The surface this antibody covers is a broad, mixed one: neighbouring strands of the target offer greasy side chains, aromatic rings, and both acidic and basic groups. The target is a T9SS type A sorting domain-containing protein from Aquiflexum lacus. Everything here is computed, not measured: a structure prediction model's view of the interface, not a laboratory assay, decides how each variant fares.

Target sequence: REITMYRELPPGEILIYPNPGREESNILVQLSGPGKVEIRIFDATGRLVYEEKEKQEGSFVRNLDLRGLSAGMYQVIVNSGNEVMTGRLVKEE

Starting antibody, heavy-chain and light-chain variable domains: VH: EVQLVESGGGLVQPGGSLRLSCATSGYTFILYRMHWMRQAPGKGLEWVAGIDPFDGSTSYADSVKGRFTISVDKSKNTLYLQMNSLRAEDTAVYYCARERHSIGSGLSKKIDVWGQGTLVTVSS VL: DIQMTQSPSSLSASVGDRVTITCRASQDISKDLNWYQQKPGKAPKLLIYYTSNLQSGVPSRFSGSGSGTDYTLTISSLQPEDFATYYCQQAYSLPITFGAGTKVEIK

Predicted structure:
């Protein structure tokens, strides 16, 4: 079998890279099963700075352009109905 | 630097076929959704098809469903549009384009990079 | 499908004028609206995304506003290089749809 970094992520987990990110970062999501997925990202004060909702069958990726964000820490929350996955994104400079 | 370079346009008779290519470089291909757009001479912009190279999911404008096929070759970082059963109204400059998701002041899906375009002329 | 009705279809203005272009969606698009500039013989260039965010490298004389179904692009002081056609585009749902364009001619 050929394994990439994307395929080594266990179901029900996310990976955020590069982290810290400067101009961009990626959110890799390994769903445990198909479903309607909601991605929300909040800044350090709890303000929503990104939201999307899409139906997904399994693993997927989102490339994010970070140039609209202030430097700092952000909470990433991915909700697929039965499971909630979380991570931290650090924006540099 | 991000580059998108279309090729494969030309003159073709109605009912004919043509395959467009979009060679990409300067970024990680599978991380971005890609689209074909077109613009008939003297007219506005029209979306044709989209693909997510990560999982292969596709979407098509109603005007091209069943006739056009969008695809990728991930090993060559190349996007394709197979156009069959061509009609005069398919005459246009065809652009490949990259979708990006921006954050900050709200949710955004944008088309941040366009190729130079390739002309398809369908004429008897 | 979401229809984008753009007006005017064309306009002529002098250098230094304030120019306003409007775009109306057939349904609420939750500010998911982008603006593009296209010069003759060139590919479109992204100007503004998500109603009001300026793309990197775009001059500050360009601005956008709106909500719901009604959106505007404003050029605060028209320059000779702003001669172009401008398109709005909704990013709310597939199929992606564009306005018909507004051609801006410099007097």
């Amino acid at each position: 079998r050929e394994i990439t970094m994307y395929r080594e992520l266990p179901p029900g987990e996310i990976l955020i890279y590069p982290n810290p990110g400067r101009e961009e970062s990626n959110i890799l999501v390994q769903l445990s099963g198909p479903g309607k997925v909601e991605i929300r990202i909040f800044d350090a004060t709890g303000r929503l700075v990104y939201e999307e909702k899409e139906k997904q069958e399994g693993s997927f990726v989102r490339n994010l352009d970070l140039r609209g964000l202030s430097a700092g820490m952000y909470q990433v929350i991915v909700n697929s109905g039965n499971e909630v996955m979380t991570g931290r994104l650090v924006k540099e400079e | 630097e991000v580059q998108l370079v279309e090729s494969g346009g030309g003159l073709v008779q109605p009912g004919g076929s043509l395959r467009l290519s979009c060679a990409t470089s300067g970024y990680t291909f599978i991380l971005y959704r890609m689209h074909w757009m077109r613009q008939a001479p003297g007219k506005g912009l029209e979306w044709v098809a989209g693909i997510d190279p990560f999982d292969g999911s596709t979407s098509y404008a109603d005007s091209v469903k069943g006739r056009f096929t969008i695809s990728v070759d991930k090993s060559k970082n190349t996007l394709y549009l197979q156009m069959n059963s061509l009609r005069a109204e398919d005459t246009a400059v065809y652009y490949c384009a990259r979708e990006r998701h921006s954050i900050g002041s709200g949710l955004s899906k944008k088309i941040d990079v366009w190729g130079q375009g390739t002309l398809v002329t369908v004429s008897s | 499908d979401i229809q984008m009705t753009q007006s005017p279809s064309s306009l002529s203005a002098s250098v230094g004028d304030r120019v306003t272009i409007t775009c109306r969606a057939s349904q609420d698009i939750s500010k998911d609206l982008n603006w593009y500039q296209q010069k003759p013989g060139k590919a479109p260039k992204l100007l503004i995304y998500y109603t009001s965010n300026l793309q990197s490298g775009v001059p500050s004389r360009f601005s956008g506003s709106g909500s719901g179904t009604d959106y505007t692009l404003t050029i605060s002081s028209l320059q000779p290089e702003d001669f172009a056609t401008y398109y709005c585009q909704q990013a709310y749902s597939l199929p992606i749809t564009f306005g018909a364009g507004t051609k801006v001619e410099i007097k």

Residue numbers simply count along each chain as shown, so they won't match standard antibody numbering.

In the starting model, the heavy chain does most of the work. In CDR-H1, L31 sits against the target's N26 and V61, Y32 hydrogen-bonds to the target's E24 and N63, and R33 forms a salt bridge with the target's E54. In CDR-H2, F54 rests on the target's Y6, S59, F60 and V61. In CDR-H3, R100 pairs with the target's E24 and K110 with its D65, while H101, I103 and L107 gather around its Y50. This design is the first running best.

## Trial 1: heavy-chain Y32L, R100G and G106I

Q: What do heavy-chain Y32L, R100G and G106I, made together, do to the binder's affinity for the target?

A: They are predicted to lower it by a large margin, so the starting design stays the running best. Y32 hydrogen-bonds to the target's E24 and N63, and R100 adds a salt bridge with E24; G106, in CDR-H3, only grazes V49. The variant's modelled pose is too uncertain to read new contacts from. Leucine and glycine can't replace the polar and charged side chains lost beside E24, which may contribute, but the three mutations can't be separated.

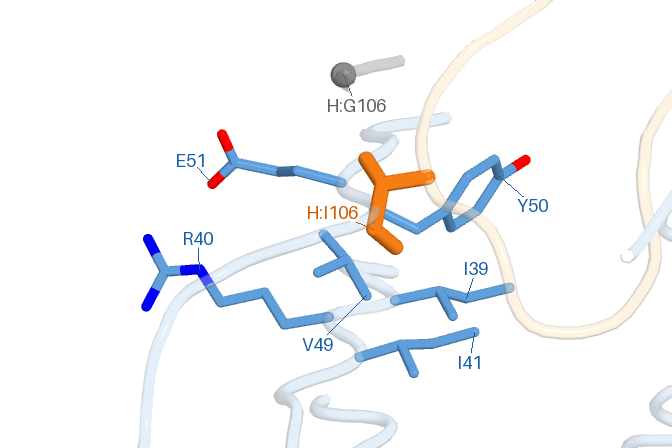
Heavy-chain G106I, laid onto the earlier design's pose, with the old side chain in gray, the new one in orange and target residues including V49, Y50 and E51 in blue. Here and below, any dashes link polar atoms that lie close in one sampled model; the text counts only contacts that most of the models share.

## Trial 2: heavy-chain F54Y and G106R

Q: Do heavy-chain F54Y and G106R make the binder–target association less stable?

A: Yes, the association is predicted to become far less stable, and the running best is unchanged. F54 in CDR-H2 lies against the target's Y6, S59, F60 and V61, while G106 has only a glancing contact with V49. Again there is no trustworthy pose for the variant. Tyrosine adds a polar group to a largely greasy contact and arginine adds bulk and charge where there was only glycine; either could hurt, and the model doesn't say which does.

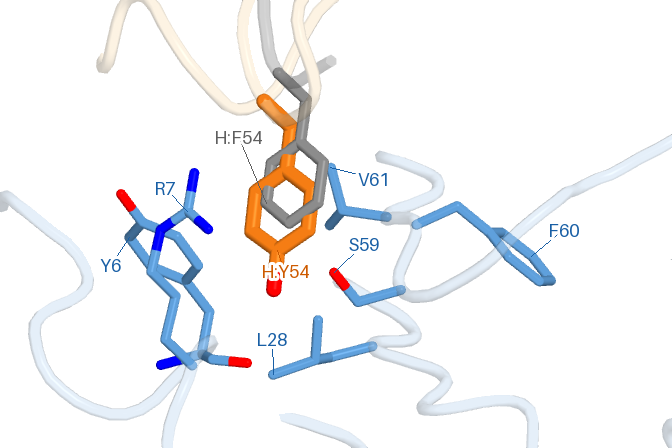
Heavy-chain F54Y beside the target's Y6, R7, L28, S59, F60 and V61.

## Trial 3: heavy-chain S102E and G104A

Q: If you have time, could you check for me whether heavy-chain S102E and G104A give the target a stronger partner than the running best?

A: No, the prediction is a much weaker one, and the running best stays. Both positions are in CDR-H3. S102 lightly touches the target's Y50 and D65, and G104 shares a backbone-to-backbone hydrogen bond with V49. The model can't place the variant with confidence, so the new contacts are unknown. One plausible factor is that glutamate brings a negative charge towards the target's own acidic D65.

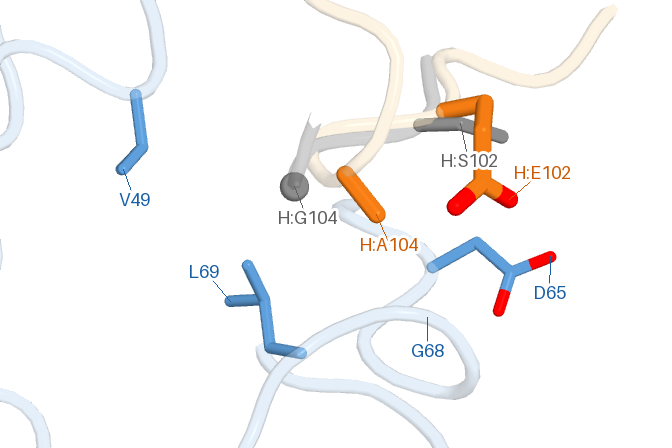
Heavy-chain G104A and S102E near the target's V49, D65, G68 and L69.

## Trial 4: heavy-chain D55Y and L107Y

Q: Is the variant with heavy-chain D55Y and L107Y a poorer binder of the target than the running best?

A: No, it is predicted to be a far better binder, and both mutations are carried forward. In CDR-H2, D55 merely brushes the target's Q56; Y55 rests on S59, F60 and V61, and its side chain hydrogen-bonds to the backbone of V29. In CDR-H3, L107 touches Y50 and E51, and Y107 adds V49. The likely gain is broad aromatic surface on a greasy patch, though the two tyrosines arrive together. R33 loses its salt bridge with E54, while R100 gains one with D65 and light-chain D32 gains one with K53.

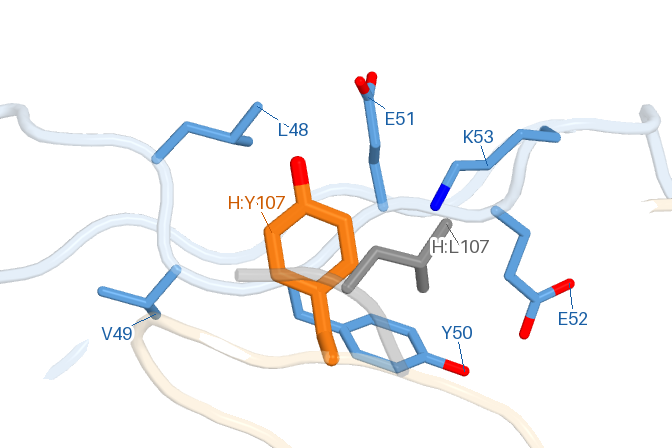
Heavy-chain L107Y against the target's L48, V49, Y50, E51, E52 and K53.

## Trial 5: heavy-chain L31Y and I103W, light-chain S56Q

Q: Would ordering heavy-chain L31Y and I103W with light-chain S56Q give me a better binder than I have now?

A: No, a much worse binder is predicted, and the running best is kept. Y31 swaps contact with the target's Y6 and V61 for L28, keeping N26. Q56, in CDR-L2, gains a hydrogen bond to R67. In CDR-H3, W103 still meets many greasy residues and reaches L89, but it loses V49 and the backbone hydrogen bond with D65; neighbouring G104 loses its own with V49. Tryptophan may simply be too large for this spot, although three mutations share the result.

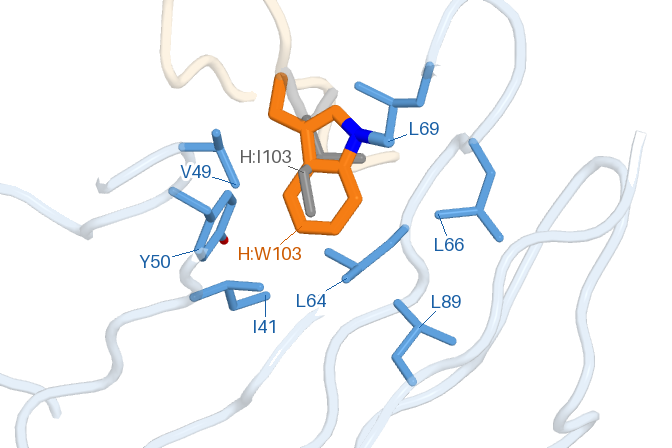
Heavy-chain I103W among the target's I41, V49, Y50, L64, L66, L69 and L89.

## Trial 6: heavy-chain Y55V and Y107H

Q: What do heavy-chain Y55V and Y107H do to the binder's affinity for the target?

A: They are predicted to lower it greatly, so the running best keeps both tyrosines. V55 retains only F60 of the target residues Y55 covered, and the hydrogen bond to V29's backbone goes. H107 still meets Y50 and its side chain hydrogen-bonds to E51's backbone, but contact with V49 is lost. R33 regains its salt bridge with E54, which evidently isn't enough. The inference is lost aromatic and greasy coverage, shared between the two positions.

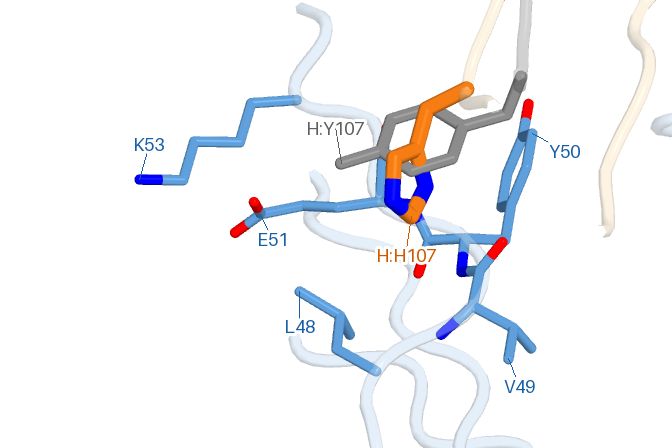
Heavy-chain Y107H beside the target's L48, V49, Y50, E51 and K53.

## Trial 7: heavy-chain Y107Q and light-chain D32S

Q: Do heavy-chain Y107Q and light-chain D32S make the binder–target association less stable?

A: Yes, it is predicted to become less stable, and the running best stands. Q107 keeps the target's Y50 and E51, with a side-chain hydrogen bond to E51's backbone, but lets go of V49. In CDR-L1, D32 pairs with the target's K53, whereas S32 has no lasting contact. Losing that opposite-charge pairing is a reasonable part of the explanation. New salt bridges from R33 and K109 to E54 don't make up the difference.

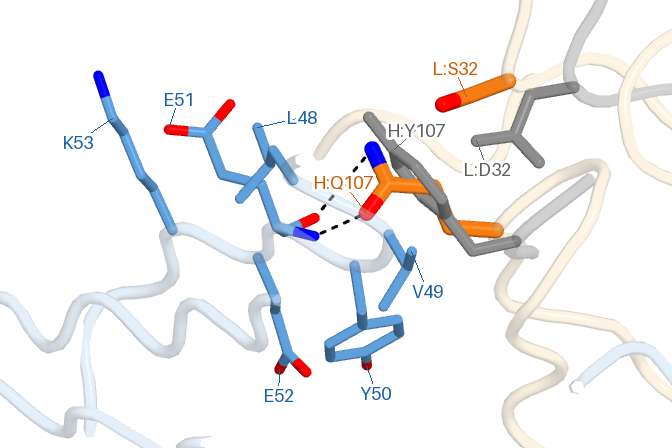
Heavy-chain Y107Q and light-chain D32S near the target's L48, V49, Y50, E51, E52 and K53.

## Trial 8: heavy-chain R100S and S102Y

Q: If you have time, could you check for me whether heavy-chain R100S and S102Y give the target a stronger partner than the running best?

A: No, a weaker one is predicted, and the running best remains. R100 forms salt bridges with the target's E24 and D65 and hydrogen-bonds to N63; S100 keeps only the N63 bond. Y102 gains contact with G68, but I103 loses I41 and L66, and G104 loses its backbone bond with V49. Serine is too small and uncharged to replace what arginine does, which may matter here, though Y102 could equally be at fault.

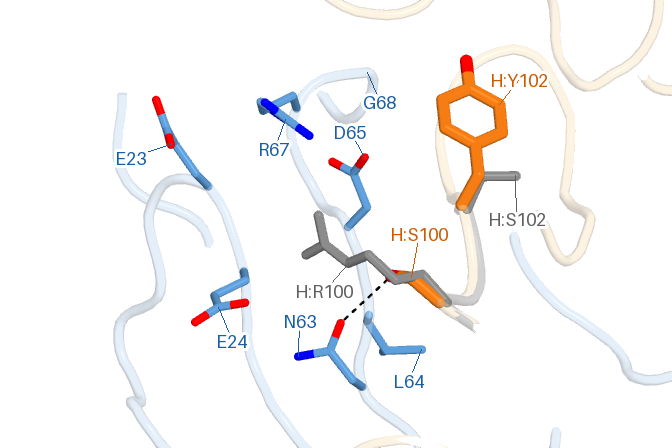
Heavy-chain R100S and S102Y near the target's E23, E24, N63, L64, D65, R67 and G68.

## Trial 9: heavy-chain D52T and G104D

Q: Is the variant with heavy-chain D52T and G104D a poorer binder of the target than the running best?

A: Yes, it is predicted to be a far poorer binder, and the running best is unchanged. In CDR-H2, D52 has light contact with the target's S59, F60 and V61, and T52 keeps only a trace of V61. G104's backbone bond with V49 disappears; D104 touches G68 but sits near D65. Two negative charges close together are unfavourable, a likely part of the penalty. Y32 and R100 also lose their hydrogen bonds to N63.

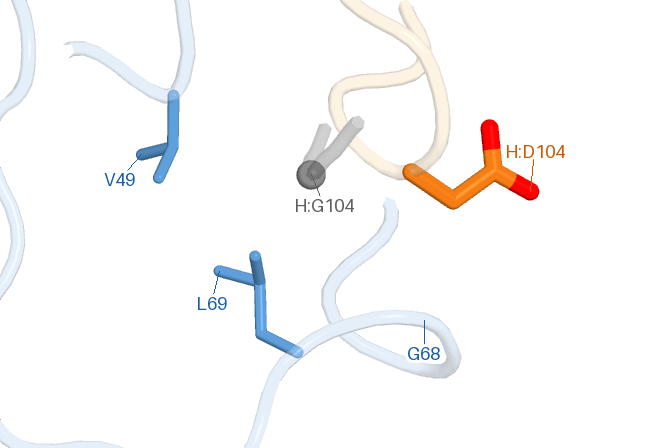
Heavy-chain G104D beside the target's V49, G68 and L69.

## Trial 10: heavy-chain T28V and I103F

Q: Would ordering heavy-chain T28V and I103F give me a better binder than I have now?

A: No, a much worse binder is predicted, and neither mutation is kept. T28, in CDR-H1, has no lasting contact, and V28 only skims the target's Y6. F103 keeps all of I103's greasy neighbours and adds G68, yet the backbone hydrogen bond with D65 is gone, as is G104's with V49. A bulky ring may fit less well here than isoleucine, even with plenty of contact around it.

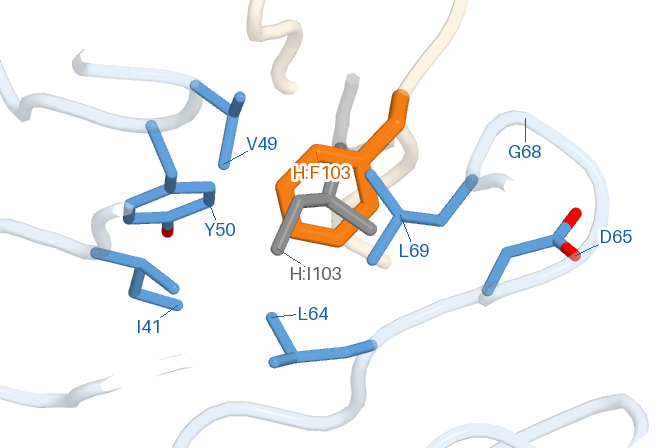
Heavy-chain I103F among the target's I41, V49, Y50, L64, D65, G68 and L69.

## Trial 11: heavy-chain R100I and light-chain D32Y

Q: What do heavy-chain R100I and light-chain D32Y do to the binder's affinity for the target?

A: They are predicted to raise it, and both are carried forward. I100 gives up the salt bridges with the target's E24 and D65 and the N63 hydrogen bond, keeping only contact with D65. Light-chain Y32 trades the salt bridge with K53 for contact with that residue plus a side-chain hydrogen bond to E51's backbone. Tyrosine can offer both ring surface and polarity, which may help, but the contacts don't fully explain the gain or divide it between the two.

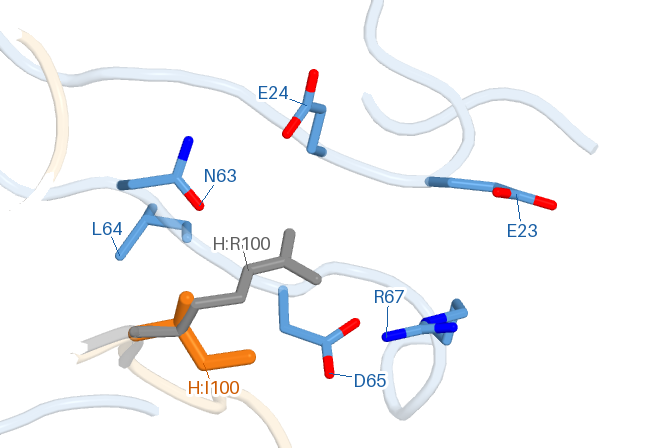
Heavy-chain R100I near the target's E23, E24, N63, L64, D65 and R67.

## Trial 12: heavy-chain L31E and I103L

Q: Do heavy-chain L31E and I103L make the binder–target association less stable?

A: No, predicted stability is about the same, and the running best stays as it was. E31 hydrogen-bonds to the target's Y17 and N26 but lies near the acidic E24. L103 loses V49 and L66, gains L64, and makes a backbone hydrogen bond with D65 that the running best lacks. Leucine is close to isoleucine in size and greasiness, which fits the small effect. Gains and losses elsewhere seem to balance.

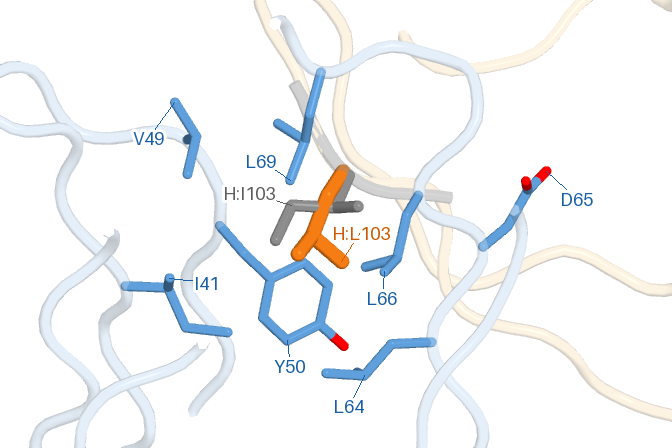
Heavy-chain I103L among the target's I41, V49, Y50, L64, D65, L66 and L69.

## Trial 13: heavy-chain T28F and L31V, light-chain S93Y

Q: If you have time, could you check for me whether heavy-chain T28F and L31V with light-chain S93Y give the target a stronger partner than the running best?

A: No, an equivalent one is predicted, so the running best is retained. F28 newly meets the target's E2 and Y6, V31 keeps N26 and V61 while adding Y6, and Y93, in CDR-L3, settles against E54. Valine preserves leucine's greasy character, in keeping with the steady result. The contacts don't explain why the extra aromatic surface brings no predicted benefit.

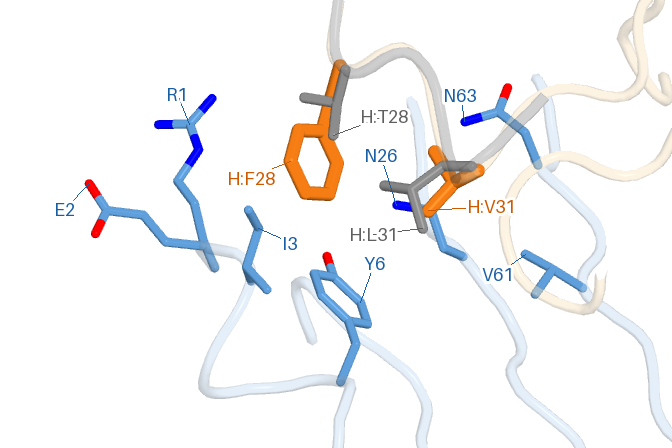
Heavy-chain L31V and T28F near the target's R1, E2, I3, Y6, N26, V61 and N63.

## Trial 14: heavy-chain I30L and Y107R

Q: Is the variant with heavy-chain I30L and Y107R a poorer binder of the target than the running best?

A: No, it is predicted to be an equivalent binder, and the running best is not replaced. L30, in CDR-H1, has just a faint contact with the target's T4. R107 keeps V49 and Y50, gains L48 and loses E51. Arginine's long side chain may preserve enough of the contact tyrosine made. R33 regains its salt bridge with E54, while K110 loses its own with D65.

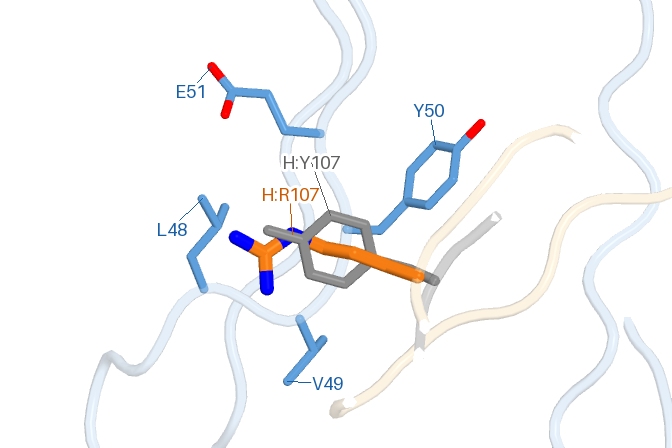
Heavy-chain Y107R against the target's L48, V49, Y50 and E51.

## Trial 15: heavy-chain Y55L and H101N, light-chain L94Y

Q: Would ordering heavy-chain Y55L and H101N with light-chain L94Y give me a better binder than I have now?

A: No, a far worse binder is predicted, and the running best holds. Y55 covers the target's S59, F60 and V61. H101, in CDR-H3, touches Y50 and R62 and hydrogen-bonds along the N63–D65 stretch. Light-chain L94 bonds to E54 through its own backbone. The variant has no dependable pose, so its contacts can't be compared. Replacing two aromatic side chains with non-aromatic ones may cost contact, but the blame can't be assigned.

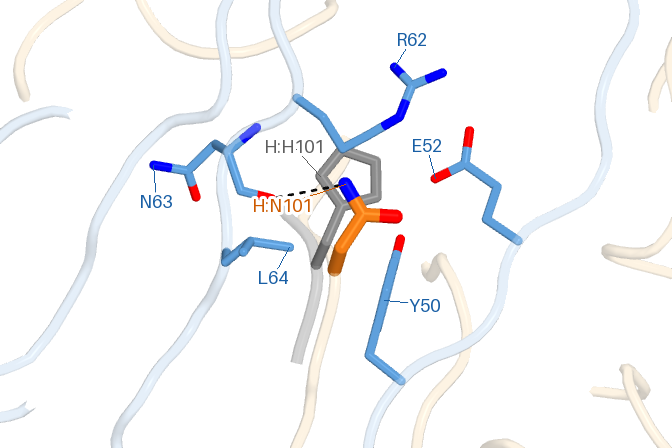
Heavy-chain H101N near the target's Y50, E52, R62, N63 and L64.

## Trial 16: heavy-chain F54M and I103V, light-chain N53S

Q: What do heavy-chain F54M and I103V with light-chain N53S do to the binder's affinity for the target?

A: They are predicted to raise it, and all three become part of the running best. M54 keeps the target's L28 and V61 and adds R7. V103 gives up I41 and L66 but gains L64 and a backbone hydrogen bond with D65. Light-chain position 53, in CDR-L2, has no lasting contact either way. Both heavy-chain changes keep greasy side chains on greasy ground, a plausible reason, though their shares are unknown. R33 also regains its salt bridge with E54.

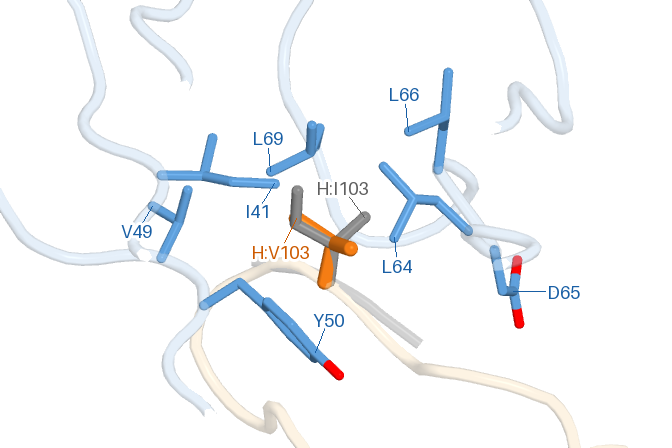
Heavy-chain I103V among the target's I41, V49, Y50, L64, D65, L66 and L69.

## The design that comes out on top

The variant from Trial 16 is the overall best, and is predicted to be far better than the starting design. It carries heavy-chain F54M, D55Y, R100I, I103V and L107Y, and light-chain D32Y and N53S.

Final antibody, heavy-chain and light-chain variable domains: VH: EVQLVESGGGLVQPGGSLRLSCATSGYTFILYRMHWMRQAPGKGLEWVAGIDPMYGSTSYADSVKGRFTISVDKSKNTLYLQMNSLRAEDTAVYYCAREIHSVGSGYSKKIDVWGQGTLVTVSS VL: DIQMTQSPSSLSASVGDRVTITCRASQDISKYLNWYQQKPGKAPKLLIYYTSSLQSGVPSRFSGSGSGTDYTLTISSLQPEDFATYYCQQAYSLPITFGAGTKVEIK

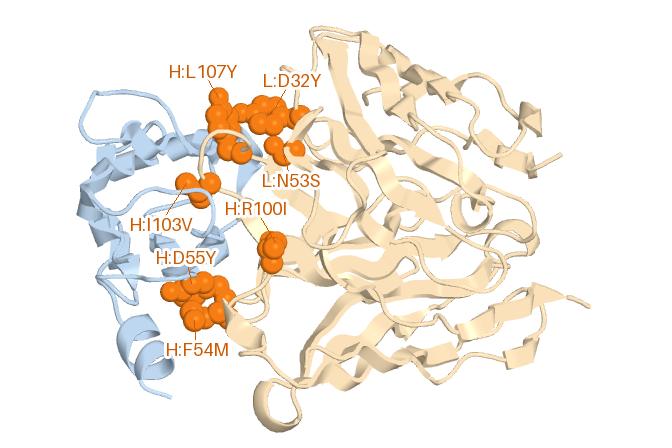
The whole final complex, with the target in pale blue, the binder in pale orange and the side chains that differ from the start as orange spheres.

## What this target wants from a binder

The predictions favor a greasy, mid-sized side chain at heavy-chain 103, facing the target's V49, Y50, L64 and L69. Valine, isoleucine and leucine all appear in strong designs, while tryptophan and phenylalanine appear only in much weaker ones.

At heavy-chain 55, they favor tyrosine over the target's S59, F60 and V61; valine and leucine there both come with large losses, though always alongside other mutations. At 107, tyrosine does well and arginine holds level. Both touch V49 and Y50, whereas the weaker histidine and glutamine variants lose V49. Position 54 seems to suit a greasy residue, with methionine in the best design.

Glycine at heavy-chain 104 looks worth keeping: alanine and aspartate both accompany large losses, and its backbone bond with V49 is present in the final model. Y32 and H101 also look worth keeping, but each was changed only once, in company. Heavy-chain 31 is more forgiving, with valine and glutamate both holding level.

Charge deserves a lighter touch. A salt bridge from heavy-chain 100 isn't essential, since isoleucine sits there in the best design, and R33's bridge with E54 appears in weak and strong variants alike. At light-chain 32, tyrosine looks promising and serine doesn't. The main things to avoid are extra negative charge near the target's D65, oversized rings at heavy-chain 103, and small or purely polar replacements where broad contact does the work.